# Reviewing a minibinder against a TerB family protein

The target was a TerB family tellurite resistance protein from Rhodocyclales.

Target sequence: MRHYPSDSPQATARVLALALMADGAIDATELSILQQRDLLGRLGLGEDDFDRVMHEFCDDLLMSAVRTASGQLVLNGETVGALLAEVQDPVLRRRLLRAVLDIVNADGSLEGGEALLVSRALKDWDLTLKDVADTAPAGTGHRH

Starting binder sequence: PSPPMAGFLQFARMRLKAFAWDVSRILRRPGLSPEEKEREIERSREYIAGLIEAAGEAAREALQ

In silico complex, binder last:
């Protein structure tokens, strides 16, 4: 797994890519939410940079499986924890977790890999769901 | 499925999501002609298909 500088756009983008890919299901709804809610723009990310990071992430997982001779590409807690550790800024953590929740809620289920990511982020970043509830953009409607 | 095959299926799904993102991005790109868009989509398809094939071979070898 390649290293990105802490709080870099690349480290941020990789966590978002993980949220998109974690359940293994192909869901156009998640891709639509990225565009409709400008999740990349809200995180200061360009589409070309996000595309590059998604491909680099997949390459790194393949090379890790080949290098360990495991043949296993399953995301685990150690891998998720390492990716989350590259995001240190408290403001960025809140914004990124908000974006992750927007992706997770878009497909209507919280399955194994997505649940692992969300639970690890809440724990490792010392956040609660209430902490991120007020990050909704203006004009998204008024909720509790 | 077996652990190597479960890993391959997860990788293939991730690559197909990356391809779907590439297509969406290319189609929305201003300044590209329809022919240029088609060429870029085909390049992405070929690259991703090659990576999926390589991952499948690695999974099959791990089962031996």
């Amino acid at each position: 797994m390649r290293h990105y500088p802490s709080d870099s756009p690349q480290a941020t983008a990789r966590v978002l890519a993980l949220a998109l890919m974690a359940d293994g299901a192909i869901d156009a709804t998640e891709l639509s939410i990225l565009q409709q809610r400008d999740l990349l723009g809200r995180l200061g990310l360009g589409e070309d940079d996000f595309d590059r990071v998604m491909h680099e992430f997949c390459d790194d997982l393949l090379m890790s499986a080949v290098r360990t001779a495991s043949g296993q590409l399953v995301l685990n807690g150690e891998t998720v924890g390492a990716l989350l550790a590259e995001v240190q800024d408290p403001v960025l953590r809140r914004r990124l977790l908000r974006a992750v929740l927007d992706i997770v809620n878009a497909d209507g289920s919280l399955e194994g890999g997505e649940a692992l990511l969300v639970s690890r982020a809440l724990k490792d970043w010392d956040l609660t769901l209430k902490d991120v509830a007020d990050t909704a953009p203006a004009g998204t409607g008024h909720r509790h | 499925p077996s652990p190597p095959m479960a890993g391959f299926l997860q990788f293939a799904r991730m690559r197909l999501k990356a391809f779907a993102w590439d297509v969406s991005r290319i189609l929305r790109r201003p300044g590209l002609s329809p022919e240029e868009k088609e060429r870029e989509i085909e390049r992405s398809r070929e690259y991703i298909a090659g990576l999926i094939e390589a991952a499948g071979e690695a999974a099959r070898e791990a089962l031996q």

All structures and binding effects described here were computed, and none was measured.

## 1. Pro4Leu/Asp22His/Ser24Glu

These swaps fell in the binder's first helix, whose original contacts were unknown because the starting design could not be placed reliably on the target. The candidate was predicted to bind more weakly. It also lacked a reliable placement, leaving the loss unexplained.

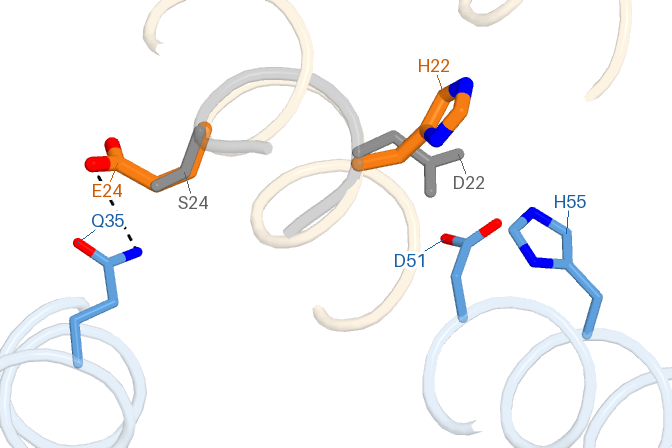
Asp22His/Ser24Glu, with old side chains gray, new ones orange, and target Gln35, Asp51 and His55 blue. These views use one predicted model apiece and draw its polar contacts as dashes; a bond that most other predictions lack is treated as absent in the text.

## 2. Asp22Leu

The starting binder's Asp22, its partners unknown, became a hydrophobic leucine. A predicted loss followed. With no dependable binding geometry to explain it, the start remained the running best.

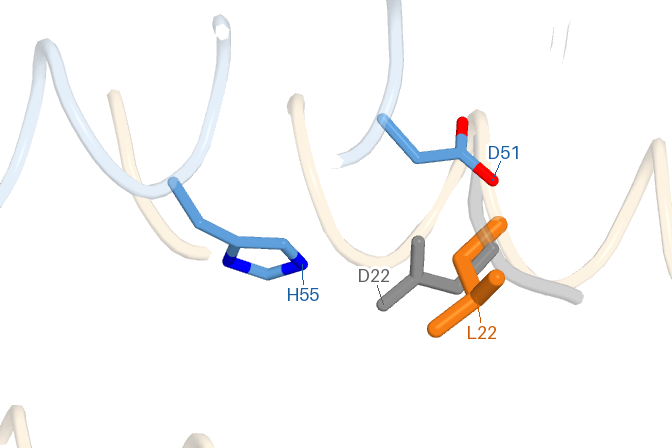
Asp22Leu beside target Asp51 and His55.

## 3. Ala20Arg

A long, positive arginine replaced the binder's first-helix Ala20, which had no assignable contacts. The swap brought a large predicted gain and became the running best. Arg20 lay against target Ile26 and Asp27 and hydrogen-bonded to the latter's backbone. Reaching this acidic stretch probably helped the binder settle into one orientation.

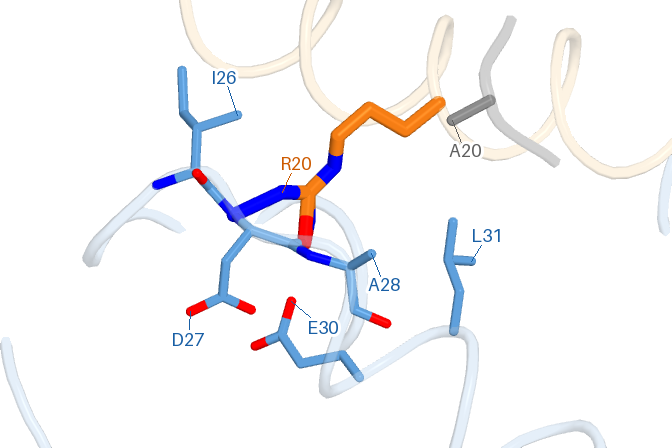
Ala20Arg with target Ile26, Asp27 and Leu31.

## 4. Ala62Arg

In the binder's second helix, Ala62 had no consistent target contact. Arginine there caused a large predicted loss. The complex was no longer well defined, possibly because this end of the helix had little room for a long, charged side chain.

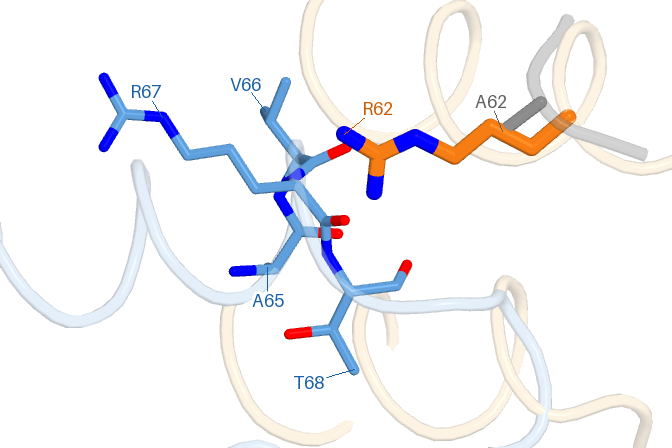
Ala62Arg overlaid on the earlier pose, near target Ala65, Val66 and Arg67.

## 5. Met5Phe/Phe11Gln/Arg25Ile

Along the binder's first helix, Met5 grazed target Ser70 and Gly71, Phe11 rested on target Leu61, Leu62 and Ala65, and Arg25 formed salt bridges with target Glu47, Asp48 and Asp51. The candidate was predicted to bind far more weakly and could not be placed reliably. Removing both a hydrophobic anchor and a complementary charge was a plausible cause, although no swap was isolated.

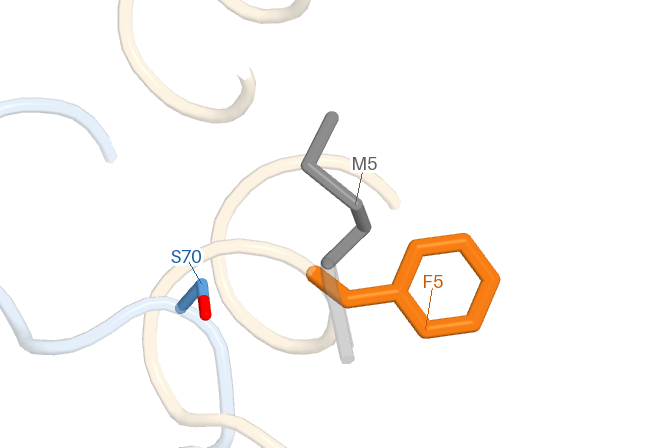
Met5Phe overlaid on the earlier pose, beside target Ser70.

## 6. Gln10Glu/Arg15Met/Glu40Arg

Binder Gln10 touched target Leu73 and Leu75 and hydrogen-bonded to the backbone of target Val74 and Leu75. Binder Arg15 met target Cys58, while second-helix Glu40 had no regular partner.

A predicted gain made this the running best, with all three swaps carried forward alongside Arg20. Glu10 kept the backbone bonds and added packing against target Val74, Met15 still met Cys58, and Arg40 stayed unengaged. Binder Pro3, Phe11 and Asp22 picked up target Gly71, Val74 and His55, respectively, though binder Met14 and Ala18 lost some packing. Methionine may have suited the largely hydrophobic surroundings better than arginine, but the credit could not be divided.

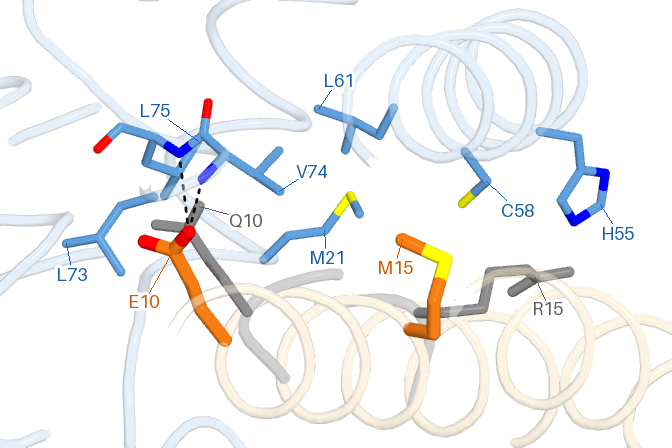
Gln10Glu/Arg15Met with target Cys58, Leu73, Val74 and Leu75.

## 7. Phe11Leu

The ring of binder Phe11 covered target Leu61, Leu62 and Val74. Leucine in its place gave a predicted loss. It kept Leu61 and Val74 but let go of Leu62, which binder Met15 picked up. Hydrophobicity alone seemed insufficient here without phenylalanine's size and shape.

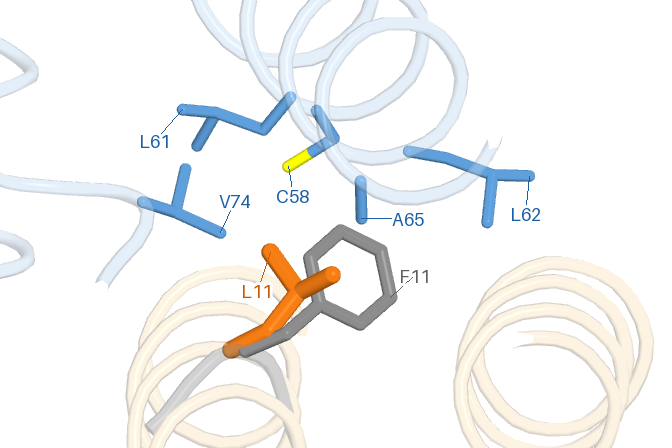
Phe11Leu among target Leu61, Leu62 and Val74.

## 8. Arg13Leu/Ser24Leu/Leu51Tyr

Binder Arg13 had no lasting contact, Ser24 brushed target Leu31, and second-helix Leu51 leaned on target Leu62. The predicted loss was large. Neither new leucine added contacts, whereas Tyr51 packed against target Cys58, Asp59 and Leu62 and hydrogen-bonded to Asp59 and the His55 backbone. Meanwhile, binder Trp21 lost its bond to target Asp51, and binder Asp22 sat near that like charge. The bulkier tyrosine may have displaced the first helix, though the other swaps could have contributed.

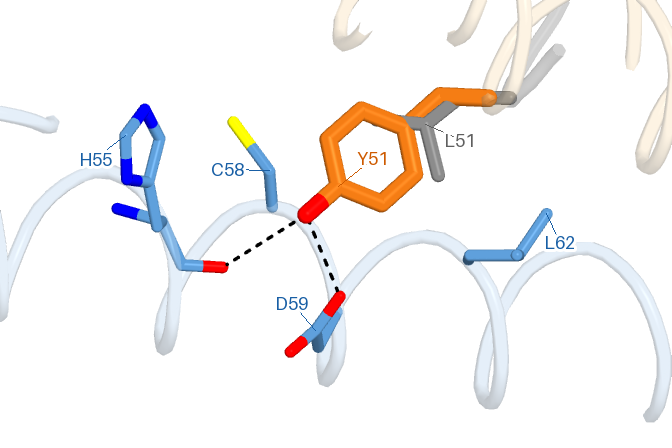
Leu51Tyr with target His55, Cys58, Asp59 and Leu62.

## 9. Asp22Thr

In the running best, Asp22 packed against and hydrogen-bonded to target His55. The threonine candidate was predicted to bind more weakly. Thr22 found no stable partner, and binder Arg28 lost its salt bridge to target Glu47. Together with the earlier leucine result, this suggested that His55 favored a carboxylate partner.

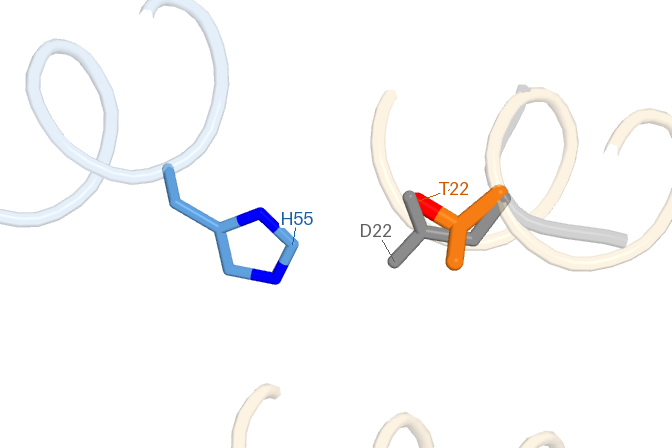
Asp22Thr beside target His55.

## 10. Phe11Leu/Lys17Tyr/Arg20Lys

Binder Phe11 occupied its hydrophobic patch, and Arg20 by now only skimmed target Ile26 and Leu31. Binder Lys17 touched target Met21 and bonded to the backbone of target Asp23 and Gly24. Together the swaps produced a predicted loss. Tyr17 traded those loop bonds for hydrophobic packing and a bond to target Gln36, Leu11 again missed target Leu62, and Lys20 made only glancing contact. Since Phe11Leu was unfavorable alone, the other swaps' effects remained unclear.

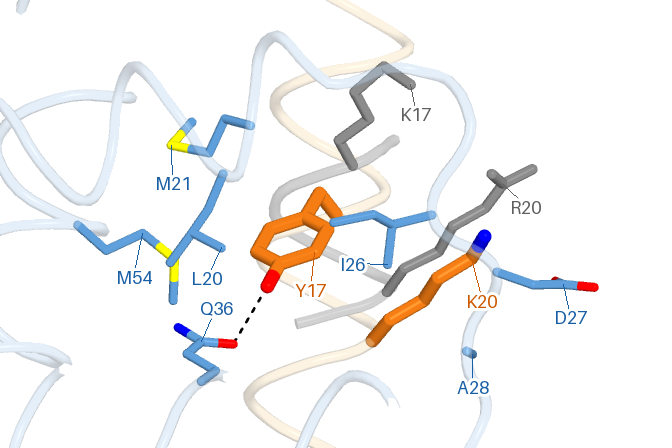
Lys17Tyr/Arg20Lys with target Leu20, Met21, Ile26, Gln36 and Met54.

## 11. Pro3Tyr/Arg28His/Tyr47His

Binder Pro3 touched target Gly71, Arg28 met target Gln35 and Glu47, and second-helix Tyr47 hydrogen-bonded to target Asp59 and the His55 backbone. Weaker binding was predicted. Tyr3 only grazed the target, His28 touched target Ile33 without a salt bridge, and His47 kept only the Asp59 bond. Both histidines may have been too short to preserve the earlier polar contacts.

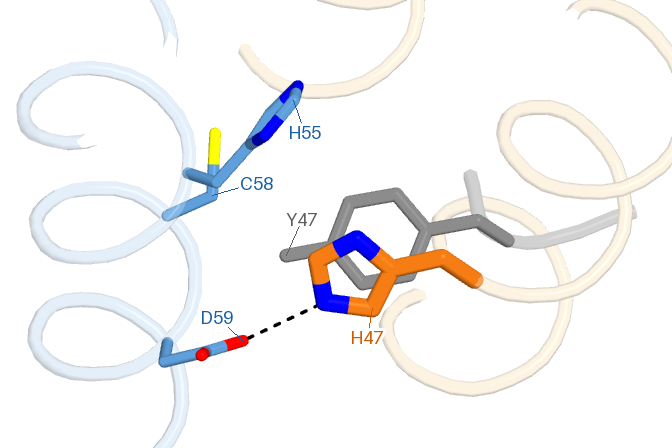
Tyr47His with target His55, Cys58 and Asp59.

## 12. Met15Lys/Lys17Thr/Ala54Arg

Binder Met15 contacted target Cys58, Lys17 held the target's Asp23–Gly24 loop, and second-helix Ala54 sat against target Leu62. This combination suffered a large predicted loss and had no trustworthy placement. Putting charges against nonpolar surface and shortening the loop-binding side chain were both possible causes.

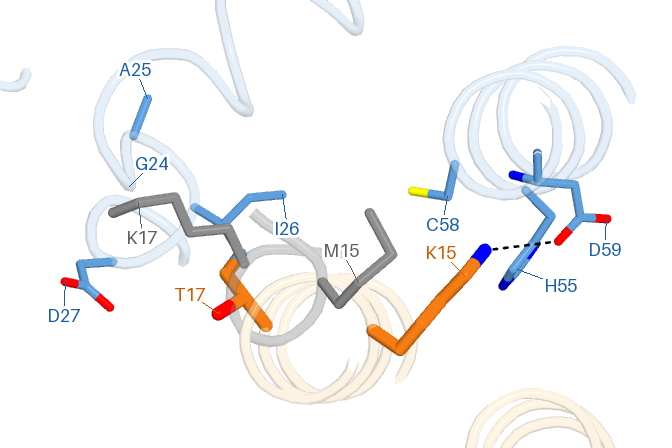
Met15Lys/Lys17Thr near target Gly24, Ile26, His55 and Cys58.

## 13. Pro3Arg/Glu10Phe/Met14Phe

Binder Pro3 lay on target Gly71, Glu10 bonded to the target's Val74–Leu75 backbone, and Met14 touched target Met21 and Leu75. The candidate was predicted to bind much more weakly. Arg3 moved to target Gln72, Phe14 reached target Met21, Phe57, Cys58 and Leu61, and Phe10 retained some packing but no hydrogen bonds. The added aromatic contact apparently could not make up for those bonds, though no swap was tested alone.

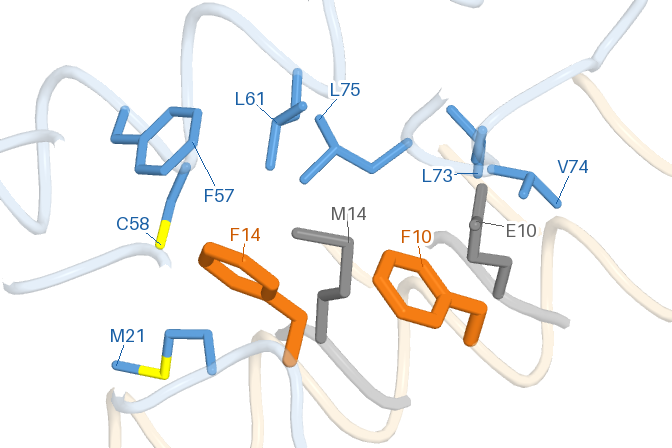
Glu10Phe/Met14Phe with target Met21, Phe57, Val74 and Leu75.

## 14. Ala6Ile/Phe11Tyr/Arg28Lys

Binder Ala6 lightly touched target Leu73, Phe11 covered target Leu61, Leu62 and Val74, and Arg28 engaged target Gln35 and Glu47. The result was a predicted loss. Ile6 added nothing, Tyr11 bonded to the target's Cys58 backbone but left Val74, and Lys28 bonded to Gln35 without bridging to Glu47. The new hydrogen bonds may have been worth less than the contacts they replaced.

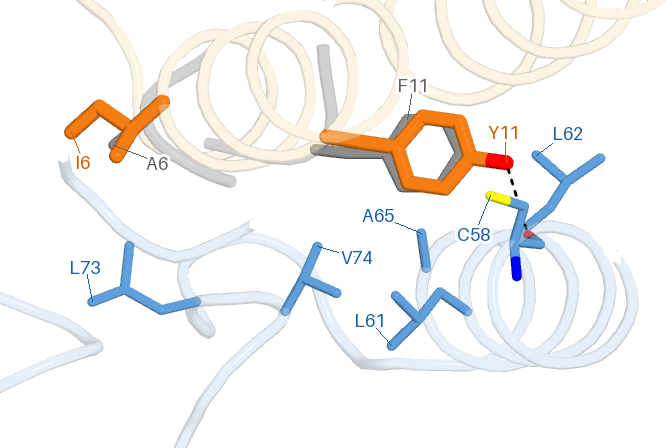
Ala6Ile/Phe11Tyr with target Cys58, Leu61, Leu62 and Leu73.

## 15. Glu10Ser/Phe11Ile/Arg25His

Binder Glu10 gripped the target's Val74–Leu75 backbone, Phe11 filled the adjacent hydrophobic patch, and Arg25 paired with target Glu47, Asp48 and Asp51. Replacing them led to a large predicted loss. Ser10 and Ile11 scarcely reached the target, while His25 offered hydrogen bonds in place of salt bridges. Reduced reach and lost positive charge probably acted together.

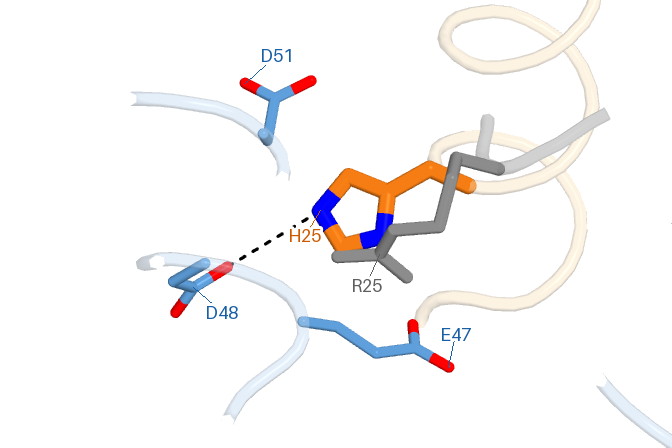
Arg25His facing target Glu47, Asp48 and Asp51.

## 16. Gly7Gln/Ala18Glu/Ala59Lys

Binder Gly7 skirted the target's Gln72–Val74 loop, Ala18 nestled against target Met54, and second-helix Ala59 had no persistent contact. Predicted binding fell sharply, and no reliable arrangement emerged. Crowding at position 7 or an acid against Met54 might have been responsible.

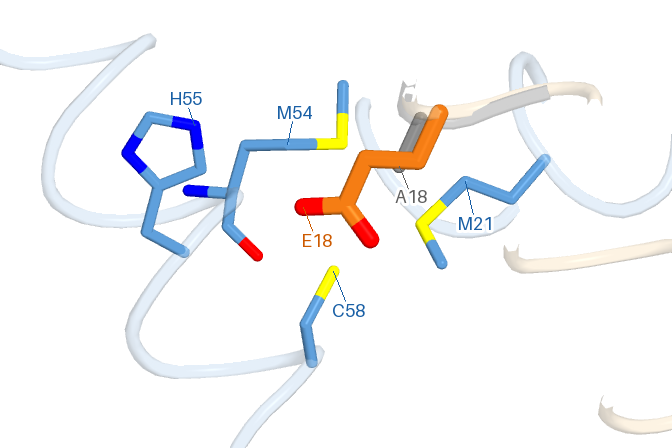
Ala18Glu overlaid on the earlier pose, near target Met21, Met54 and His55.

## 17. Glu10Leu/Met14Ile/Ala18Ser

Binder Glu10 held the target's Val74–Leu75 backbone, Met14 contacted target Met21 and Leu75, and Ala18 met target Met54. The candidate showed a large predicted loss, and its placement became uncertain. Leucine's side chain could not hydrogen-bond, isoleucine was stiffer than methionine, and serine brought polarity to a nonpolar contact. Any of these could have mattered.

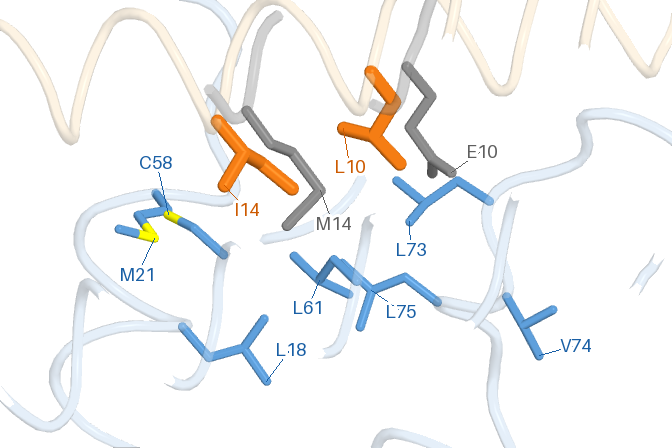
Glu10Leu/Met14Ile with target Met21, Leu73, Val74 and Leu75.

## The final design and what the predictions favored

Candidate 6 was the overall best. It carried Gln10Glu/Arg15Met/Ala20Arg/Glu40Arg and was predicted to bind far more tightly than the start.

Final binder sequence: PSPPMAGFLEFARMMLKAFRWDVSRILRRPGLSPEEKERRIERSREYIAGLIEAAGEAAREALQ

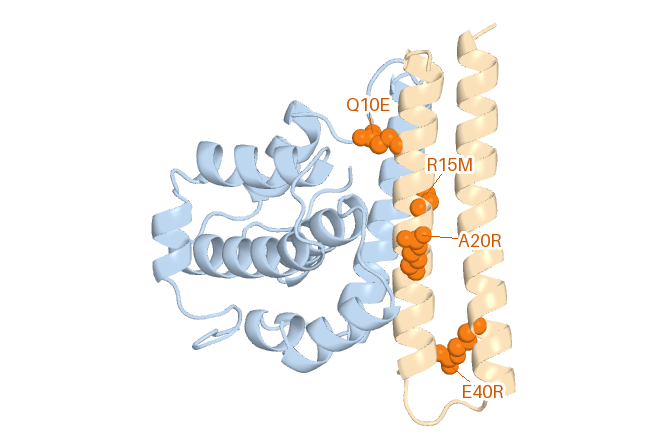
The final complex, with the target pale blue, the binder pale orange and side chains differing from the start as orange spheres.

The predictions favored a first helix with a hydrophobic face and well-placed polar anchors. Binder Phe11 covered target Leu61, Leu62 and Val74, where even leucine fell short. Binder Met14, Met15, a small Ala18 and Trp21 extended that face across target Met21, Cys58, Met54 and Phe50.

Among polar positions, the favored binder had Glu10 and Lys17 bonding to target loop backbones, Asp22 meeting target His55, and Arg25, Arg28 and Arg29 facing the target's acidic Glu47, Asp48 and Asp51. Arg20 gave the only predicted gain traceable to a single swap, despite its faint final contact. On the second helix, Tyr47 bonded to target His55 and Asp59, while Leu51, Ala54, Ala58 and Ala62 supplied compact nonpolar packing.

The predictions argued most directly against arginine at binder position 62, leucine at 11, and leucine or threonine at 22. Combined swaps also suggested avoiding charges at 18 and 54, extra bulk at 51, and the loss of hydrogen bonding at 10 or positive charge at 25.